Target, the PAV1-137 bromodomain-like domain-containing protein of Pyrococcus abyssi virus 1 (possibly a single domain of it): MKAVEVANNILFSVMMFNGAQTVIQKISWLRTAIAFLKGYMETTGATKKELEQVEKLKERVDEIATAVNWDVYAQYARGDFNLLSDDEYKEIQKALLVLEDIKEQIIVEMLRVGLAQGQMGTLKISDYLDSLIKERK

Starting design, a 90-residue minibinder: SIEEIVEEVKEEMEEIVDLFLSMKFSDPELFRRALSIQLKDIAVEGVILNKDKLSDEERDELKEILEEIKSELIEEAVEKLEEKLEEDDD

The site was mostly helical. The binder's first helix and following loop faced target Glu5, Asn9, Phe12, Trp29 and Phe36. Its second helix ran past target Ser28, Arg31 and Thr32 toward Trp70, Tyr73 and Arg78. All structures and outcomes here were computed, not measured.

In trial 1, once isoleucine 16 to methionine was in the sequence, predicted affinity was higher. Ile16, in the binder's first helix, had only grazed target Trp29, whereas methionine packed against it, although binder Phe20 lost its contact with that ring. The longer, unbranched chain probably reached the aromatic surface more easily. This variant became the incumbent, the best design so far and the basis for further replacements.

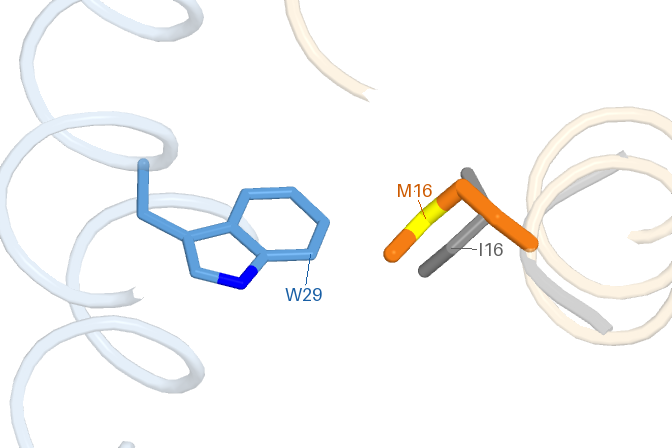
Isoleucine 16 to methionine, with the old side chain in gray, the new one in orange and target Trp29 in blue. Here and below, any dashes link polar atoms that lie close in one sampled model; only those that persist from model to model count as bonds in the text.

When trial 2 put leucine 19 to alanine into the binder, predicted affinity fell sharply. Leucine had rested against target Phe12 and Trp29 from the first helix, but alanine made no lasting contact. Its methyl group was presumably too short to span the two rings, and the return of binder Phe20 to target Trp29 did not make up the loss.

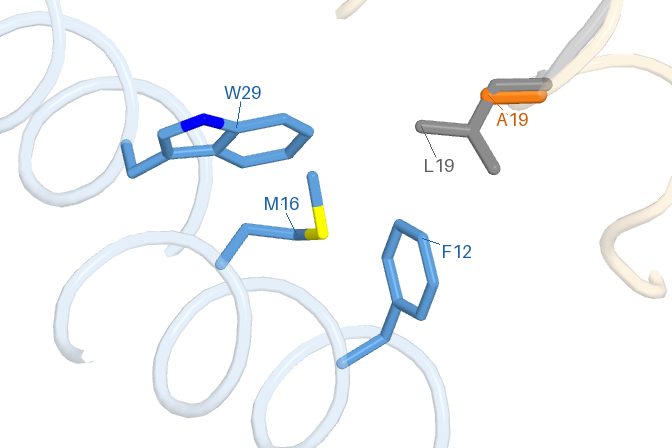
Leucine 19 to alanine, with target Phe12, Met16 and Trp29.

Trial 3, leucine 30 to valine, could be thought of as neutral for predicted binding. The shorter side chain, in the second helix, kept target Phe36 but lost Met1. Binder Asp27 also left target Met1, and binder Arg33 lost its salt bridge to target Glu42. These contacts seemed dispensable here, but the incumbent stayed.

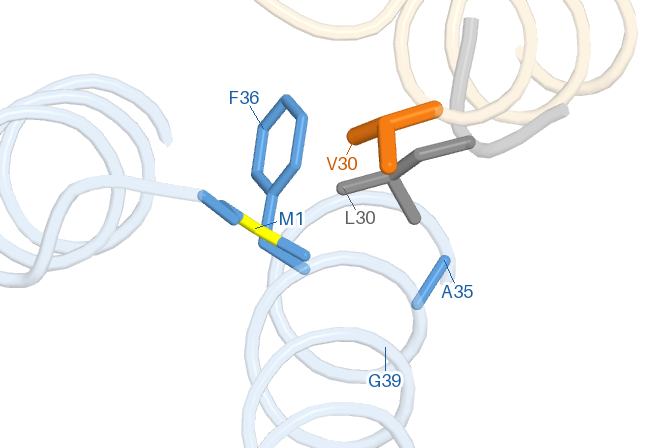
Leucine 30 to valine, with target Met1, Ala35, Phe36 and Gly39.

With methionine 23 to arginine in trial 4, the complex was predicted to form about as readily as the incumbent's. The loop methionine had touched target Asn9, Phe12 and Phe36. Arginine kept Phe12 and hydrogen-bonded to Asn9 and the backbone of target Asn8, while binder Lys24 came near the like-charged target Lys2. Gains and losses may have cancelled, and the replacement was not kept.

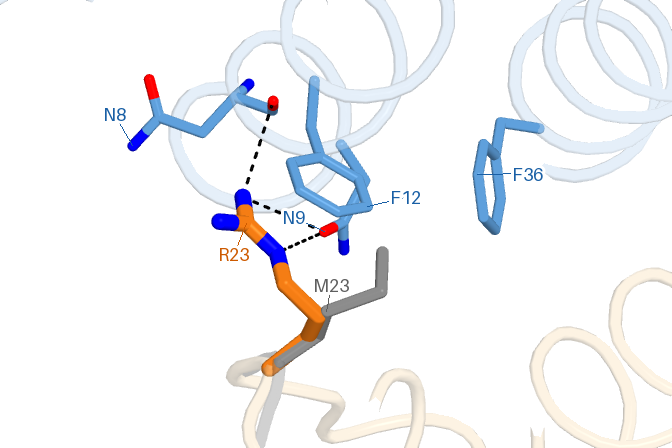
Methionine 23 to arginine, with target Asn8, Asn9, Phe12 and Phe36.

The trial 5 variant, leucine 19 to methionine, showed essentially no change in computed affinity. Methionine preserved the packing with target Phe12 and Trp29 and added target Met16. Covering the two rings apparently mattered more than reaching beyond them, and leucine remained.

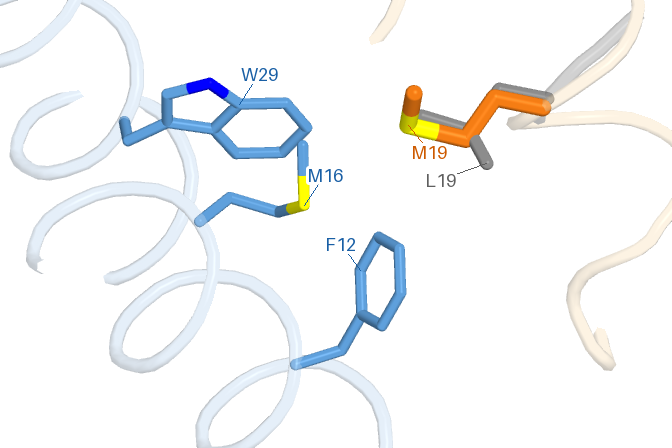
Leucine 19 to methionine, with target Phe12, Met16 and Trp29.

Computationally, the binder carrying glutamate 45 to threonine in trial 6 bound far less favorably than the incumbent. From the second helix, glutamate had hydrogen-bonded to target Thr22 and Tyr73 and lain against Ile24. Threonine, probably too short, merely brushed Ile24. Hydrogen bonds from binder Asp41 to target Ser28 and from the backbone of binder Leu49 to target Arg78 also disappeared.

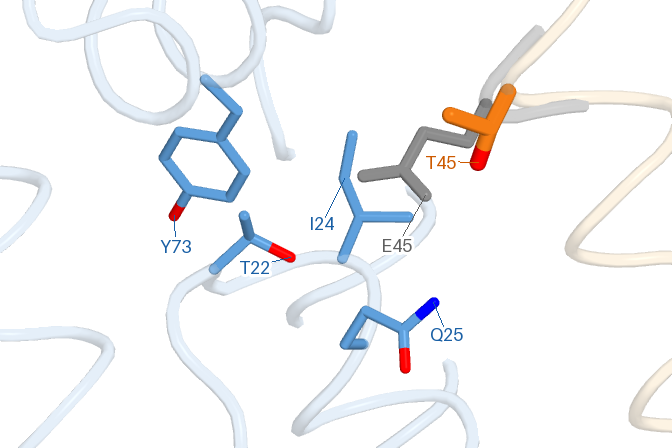
Glutamate 45 to threonine, with target Thr22, Ile24, Gln25 and Tyr73.

Once trial 7 had introduced aspartate 41 to valine, predicted affinity was much lower. This second-helix aspartate had made a hydrogen bond to target Ser28 and a salt bridge to target Arg31. Valine's side chain could offer neither, a likely cause, though the variant's placement was too uncertain for its contacts to be read.

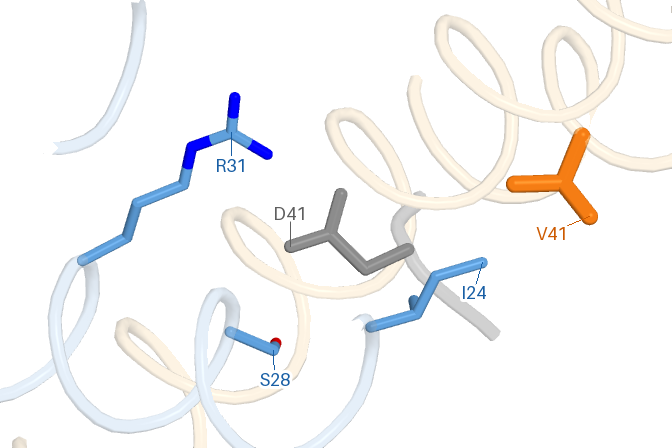
Aspartate 41 to valine, laid onto the incumbent's pose, with target Ile24, Ser28 and Arg31.

When glutamate 45 to lysine went into the binder in trial 8, modelled affinity dropped steeply. No reliable binding arrangement emerged. Lysine reversed the charge and could not accept hydrogen bonds from target Thr22 and Tyr73, and it presumably offered too little packing in exchange.

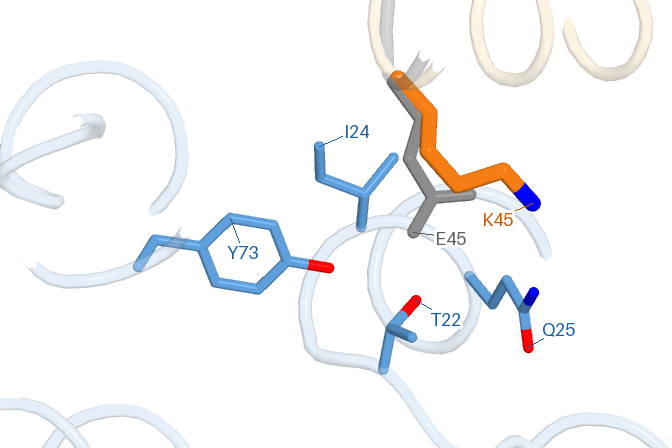
Glutamate 45 to lysine, laid onto the incumbent's pose, with target Thr22, Ile24, Gln25 and Tyr73.

Trial 9 paired methionine 23 to arginine with alanine 34 to glycine, and amounted to an upgrade in predicted binding. Arginine hydrogen-bonded to target Asn9 and kept Phe12 but gave up Phe36. In the second helix, alanine had packed against target Phe36, whereas glycine only skimmed it and Thr32. Binder Phe25 gained contact with target Asn9, and binder Asp27 loosened from target Met1. Since arginine alone had been neutral, removing the methyl group may have helped the binder settle, but glycine was never tried alone. Both replacements entered the incumbent.

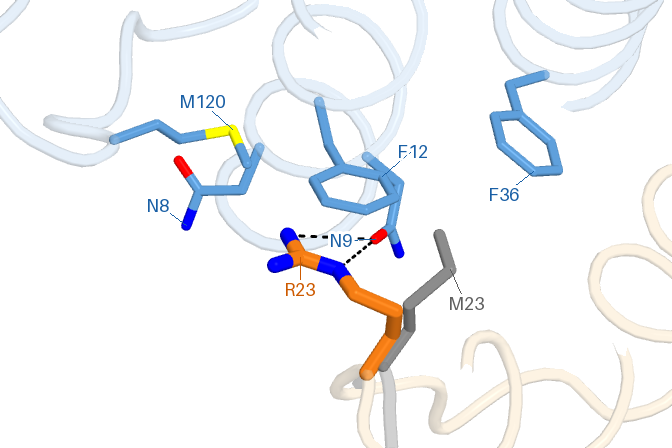
Methionine 23 to arginine, with target Asn8, Asn9, Phe12, Phe36 and Met120.

After the binder underwent lysine 24 to alanine in trial 10, its complex was expected to form about as readily as the new incumbent's. Both loop residues touched target Glu5 and hydrogen-bonded to target Asn9 through their backbone, which probably explained why the long side chain was expendable. The incumbent was unchanged.

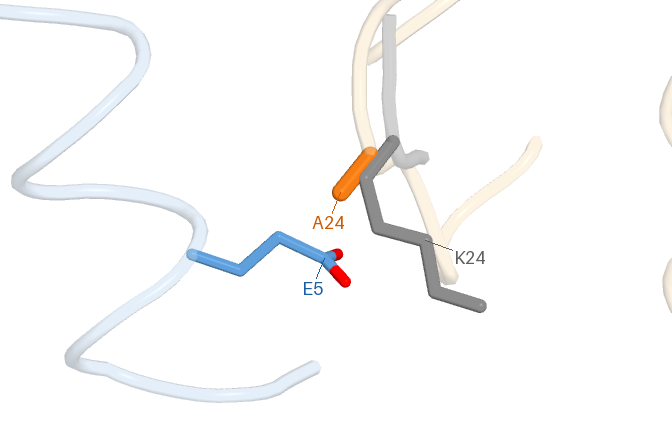
Lysine 24 to alanine, with target Glu5.

Assessed against the target, phenylalanine 25 to tyrosine in trial 11 gave no real change in predicted affinity. Either ring lay against target Asn9 and Phe36. The added hydroxyl found no hydrogen-bond partner on the target, and the loop kept its phenylalanine.

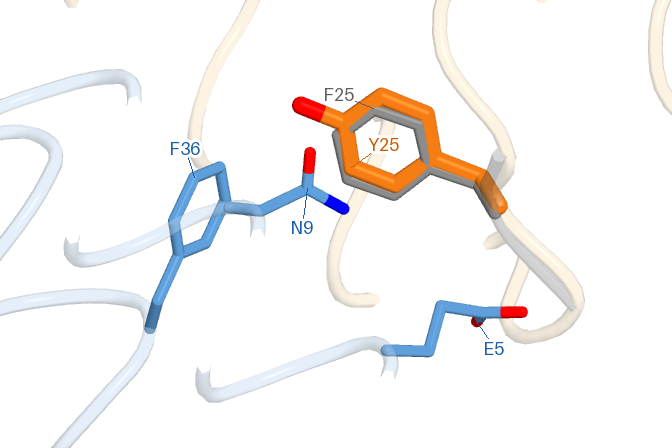
Phenylalanine 25 to tyrosine, with target Glu5, Asn9 and Phe36.

In trial 12, the binder carrying lysine 63 to glutamate and lysine 70 to valine was computed to bind comparably to the incumbent. Both positions lay in the third helix and had no persistent target contact before or after. Neither replacement was retained.

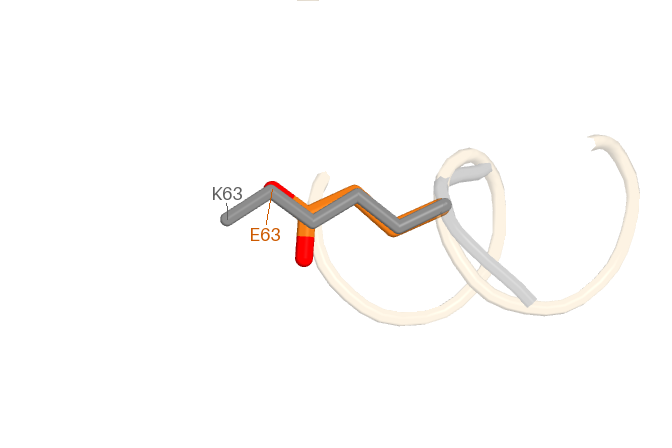
Lysine 63 to glutamate, with no target residue close enough to draw.

With glutamate 45 to phenylalanine in the sequence for trial 13, predicted affinity was about the same. The hydrogen bonds to target Thr22 and Tyr73 vanished, as did one from binder Gln38 to target Ser28, but the ring packed against target Ile24 and Ala77. Unlike threonine or lysine, it seemed to supply enough nonpolar contact to compensate, so a negative charge was apparently not essential. Glutamate stayed.

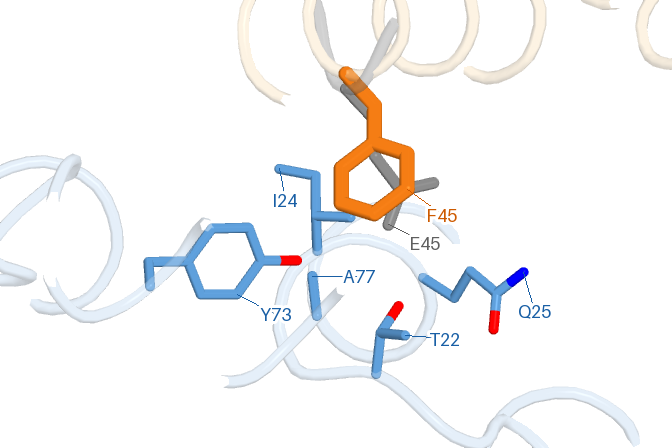
Glutamate 45 to phenylalanine, with target Thr22, Ile24, Gln25, Tyr73 and Ala77.

When trial 14 put leucine 30 to valine into the current incumbent, predicted affinity fell. Valine still touched target Met1 and Phe36, while binder Lys24 lost its packing with target Glu5. The contacts did not readily explain the drop. The same replacement had been neutral before binder Arg23 and Gly34 arrived, suggesting that its effect depended on the surrounding sequence.

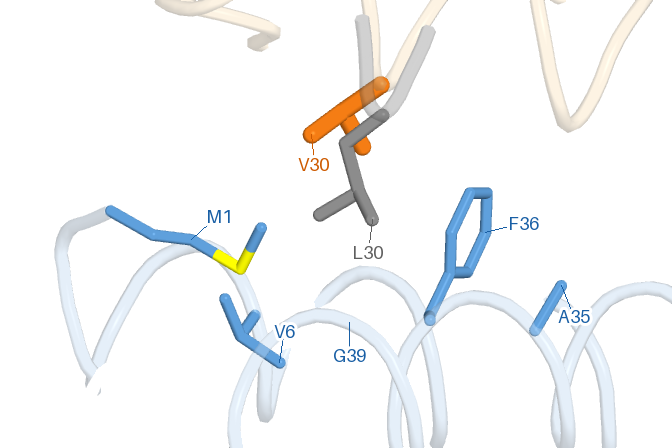
Leucine 30 to valine, with target Met1, Val6, Ala35, Phe36 and Gly39.

Trial 15 combined glutamine 38 to serine with leucine 49 to alanine, a major downgrade to predicted binding. Both sat in the second helix. Glutamine had hydrogen-bonded to target Ser28 and Thr32 and leaned on Trp29, while leucine had touched target Ala74 and bonded to Arg78 through its backbone. The variant could not be placed with confidence. Shorter side chains probably lacked the reach, but neither replacement could be blamed individually.

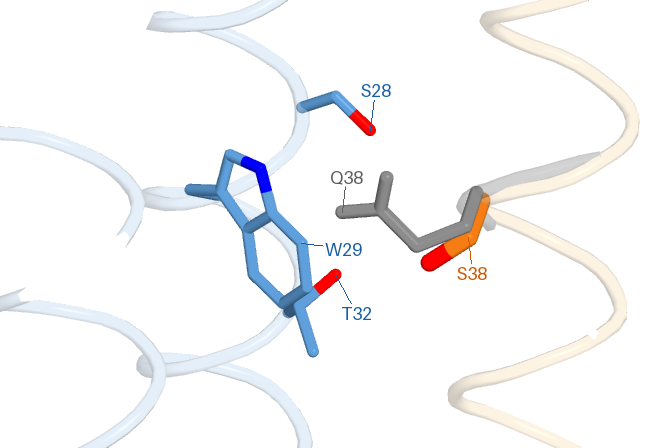
Glutamine 38 to serine, laid onto the incumbent's pose, with target Ser28, Trp29 and Thr32.

Following lysine 24 to leucine in trial 16, the modelled complex formed about as readily as before. Like alanine, leucine preserved the contact with target Glu5 and the backbone hydrogen bond to target Asn9. The side chain again seemed to matter little, and lysine remained.

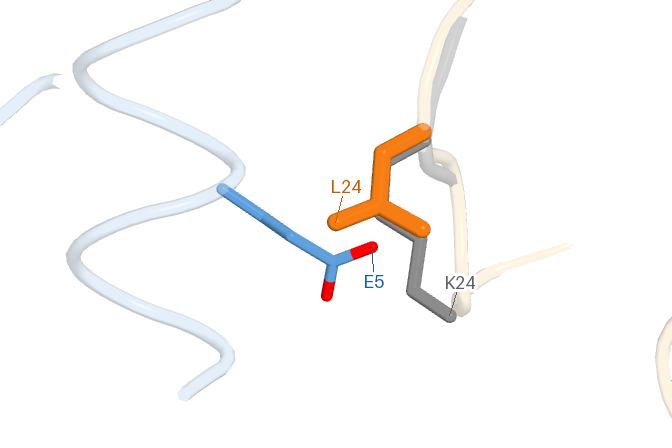
Lysine 24 to leucine, with target Glu5.

The trial 17 variant, arginine 23 to methionine with aspartate 27 to serine, showed no appreciable change in computed affinity. Methionine traded the hydrogen bond to target Asn9 for packing and kept Phe12. The loop aspartate had only grazed target Met1, and serine was similarly peripheral to Met1 and Glu5. This hinted that arginine was not essential alongside binder Gly34, though the second replacement clouded the comparison. The incumbent stood.

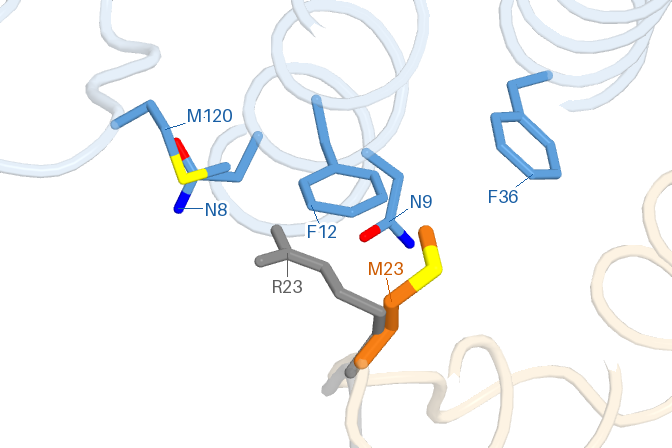
Arginine 23 to methionine, with target Asn8, Asn9, Phe12, Phe36 and Met120.

Computationally, the trial 18 binder, carrying arginine 23 to tyrosine, bound much less favorably than the incumbent. Tyrosine kept target Phe12 but lost the hydrogen bond to Asn9. Target Glu5 lost its packing with binder Lys24 and its bond to the backbone of binder Ser26, and binder Glu45 no longer bonded to target Thr22. The rigid ring may have shifted the loop.

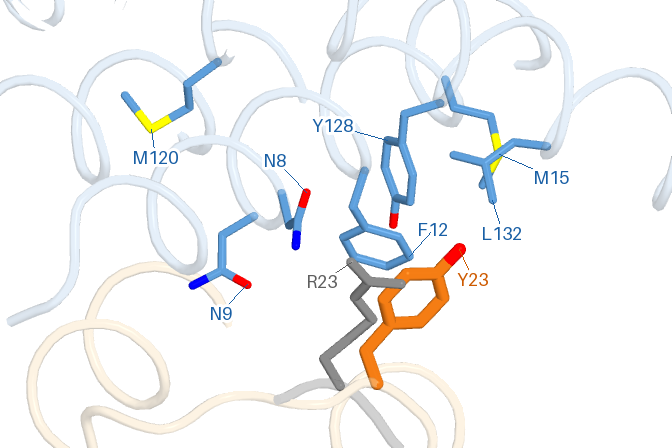
Arginine 23 to tyrosine, with target residues including Asn8, Asn9, Phe12 and Met120.

Once arginine 23 to tryptophan was in place in trial 19, predicted affinity was far lower. Tryptophan retained the hydrogen bond to target Asn9 and the packing with Phe12, and added Met120, so the contacts did not explain the loss. Together with tyrosine, it suggested that bulky rings fitted this position poorly.

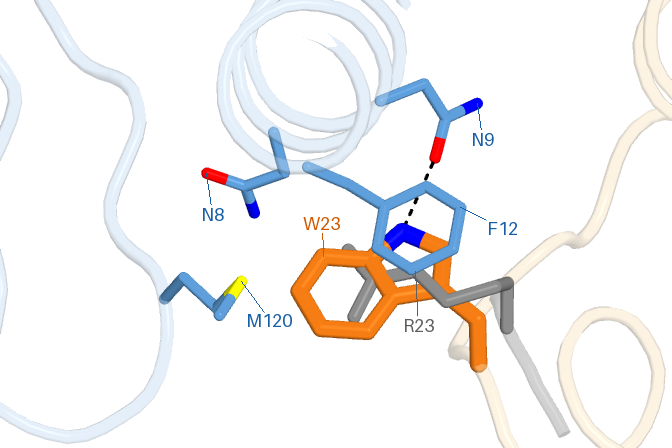
Arginine 23 to tryptophan, with target Asn8, Asn9, Phe12 and Met120.

The best design was the incumbent from trial 9, carrying isoleucine 16 to methionine, methionine 23 to arginine and alanine 34 to glycine. It was predicted to bind better than the start, with a confidently modelled interface.

Final design: SIEEIVEEVKEEMEEMVDLFLSRKFSDPELFRRGLSIQLKDIAVEGVILNKDKLSDEERDELKEILEEIKSELIEEAVEKLEEKLEEDDD

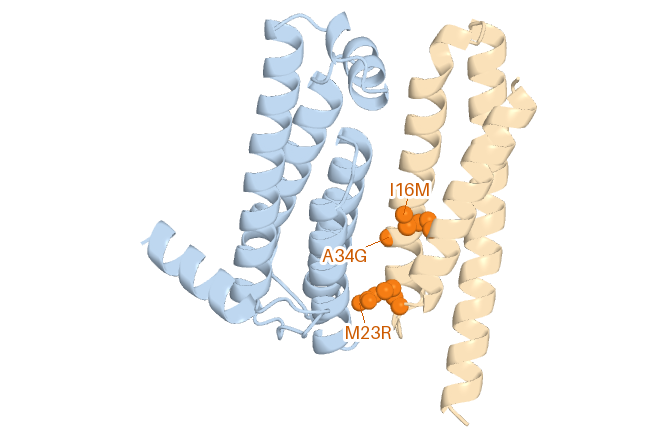
The final complex, with the target pale blue, the binder pale orange and side chains that differ from the start as orange spheres.

Overall, the predictions favored hydrophobic side chains long enough to reach the target's rings: methionine at binder position 16 for target Trp29, and leucine or methionine at 19 for target Phe12 and Trp29. In the binder's loop they favored flexible arginine or methionine at 23, accepted either ring tried at 25, and tolerated varied side chains at 24, whose hydrogen bond came from the backbone.

Along the binder's second helix, they favored Leu30, Gly34 in combination with Arg23, and Asp41 opposite target Ser28 and Arg31. Position 45 suited either a hydrogen-bonding glutamate or a well-packed phenylalanine. The binder changes they argued against were alanine at 19, tyrosine or tryptophan at 23, valine at 41, threonine or lysine at 45, shortening Gln38 and Leu49 together and, in the final sequence, valine at 30.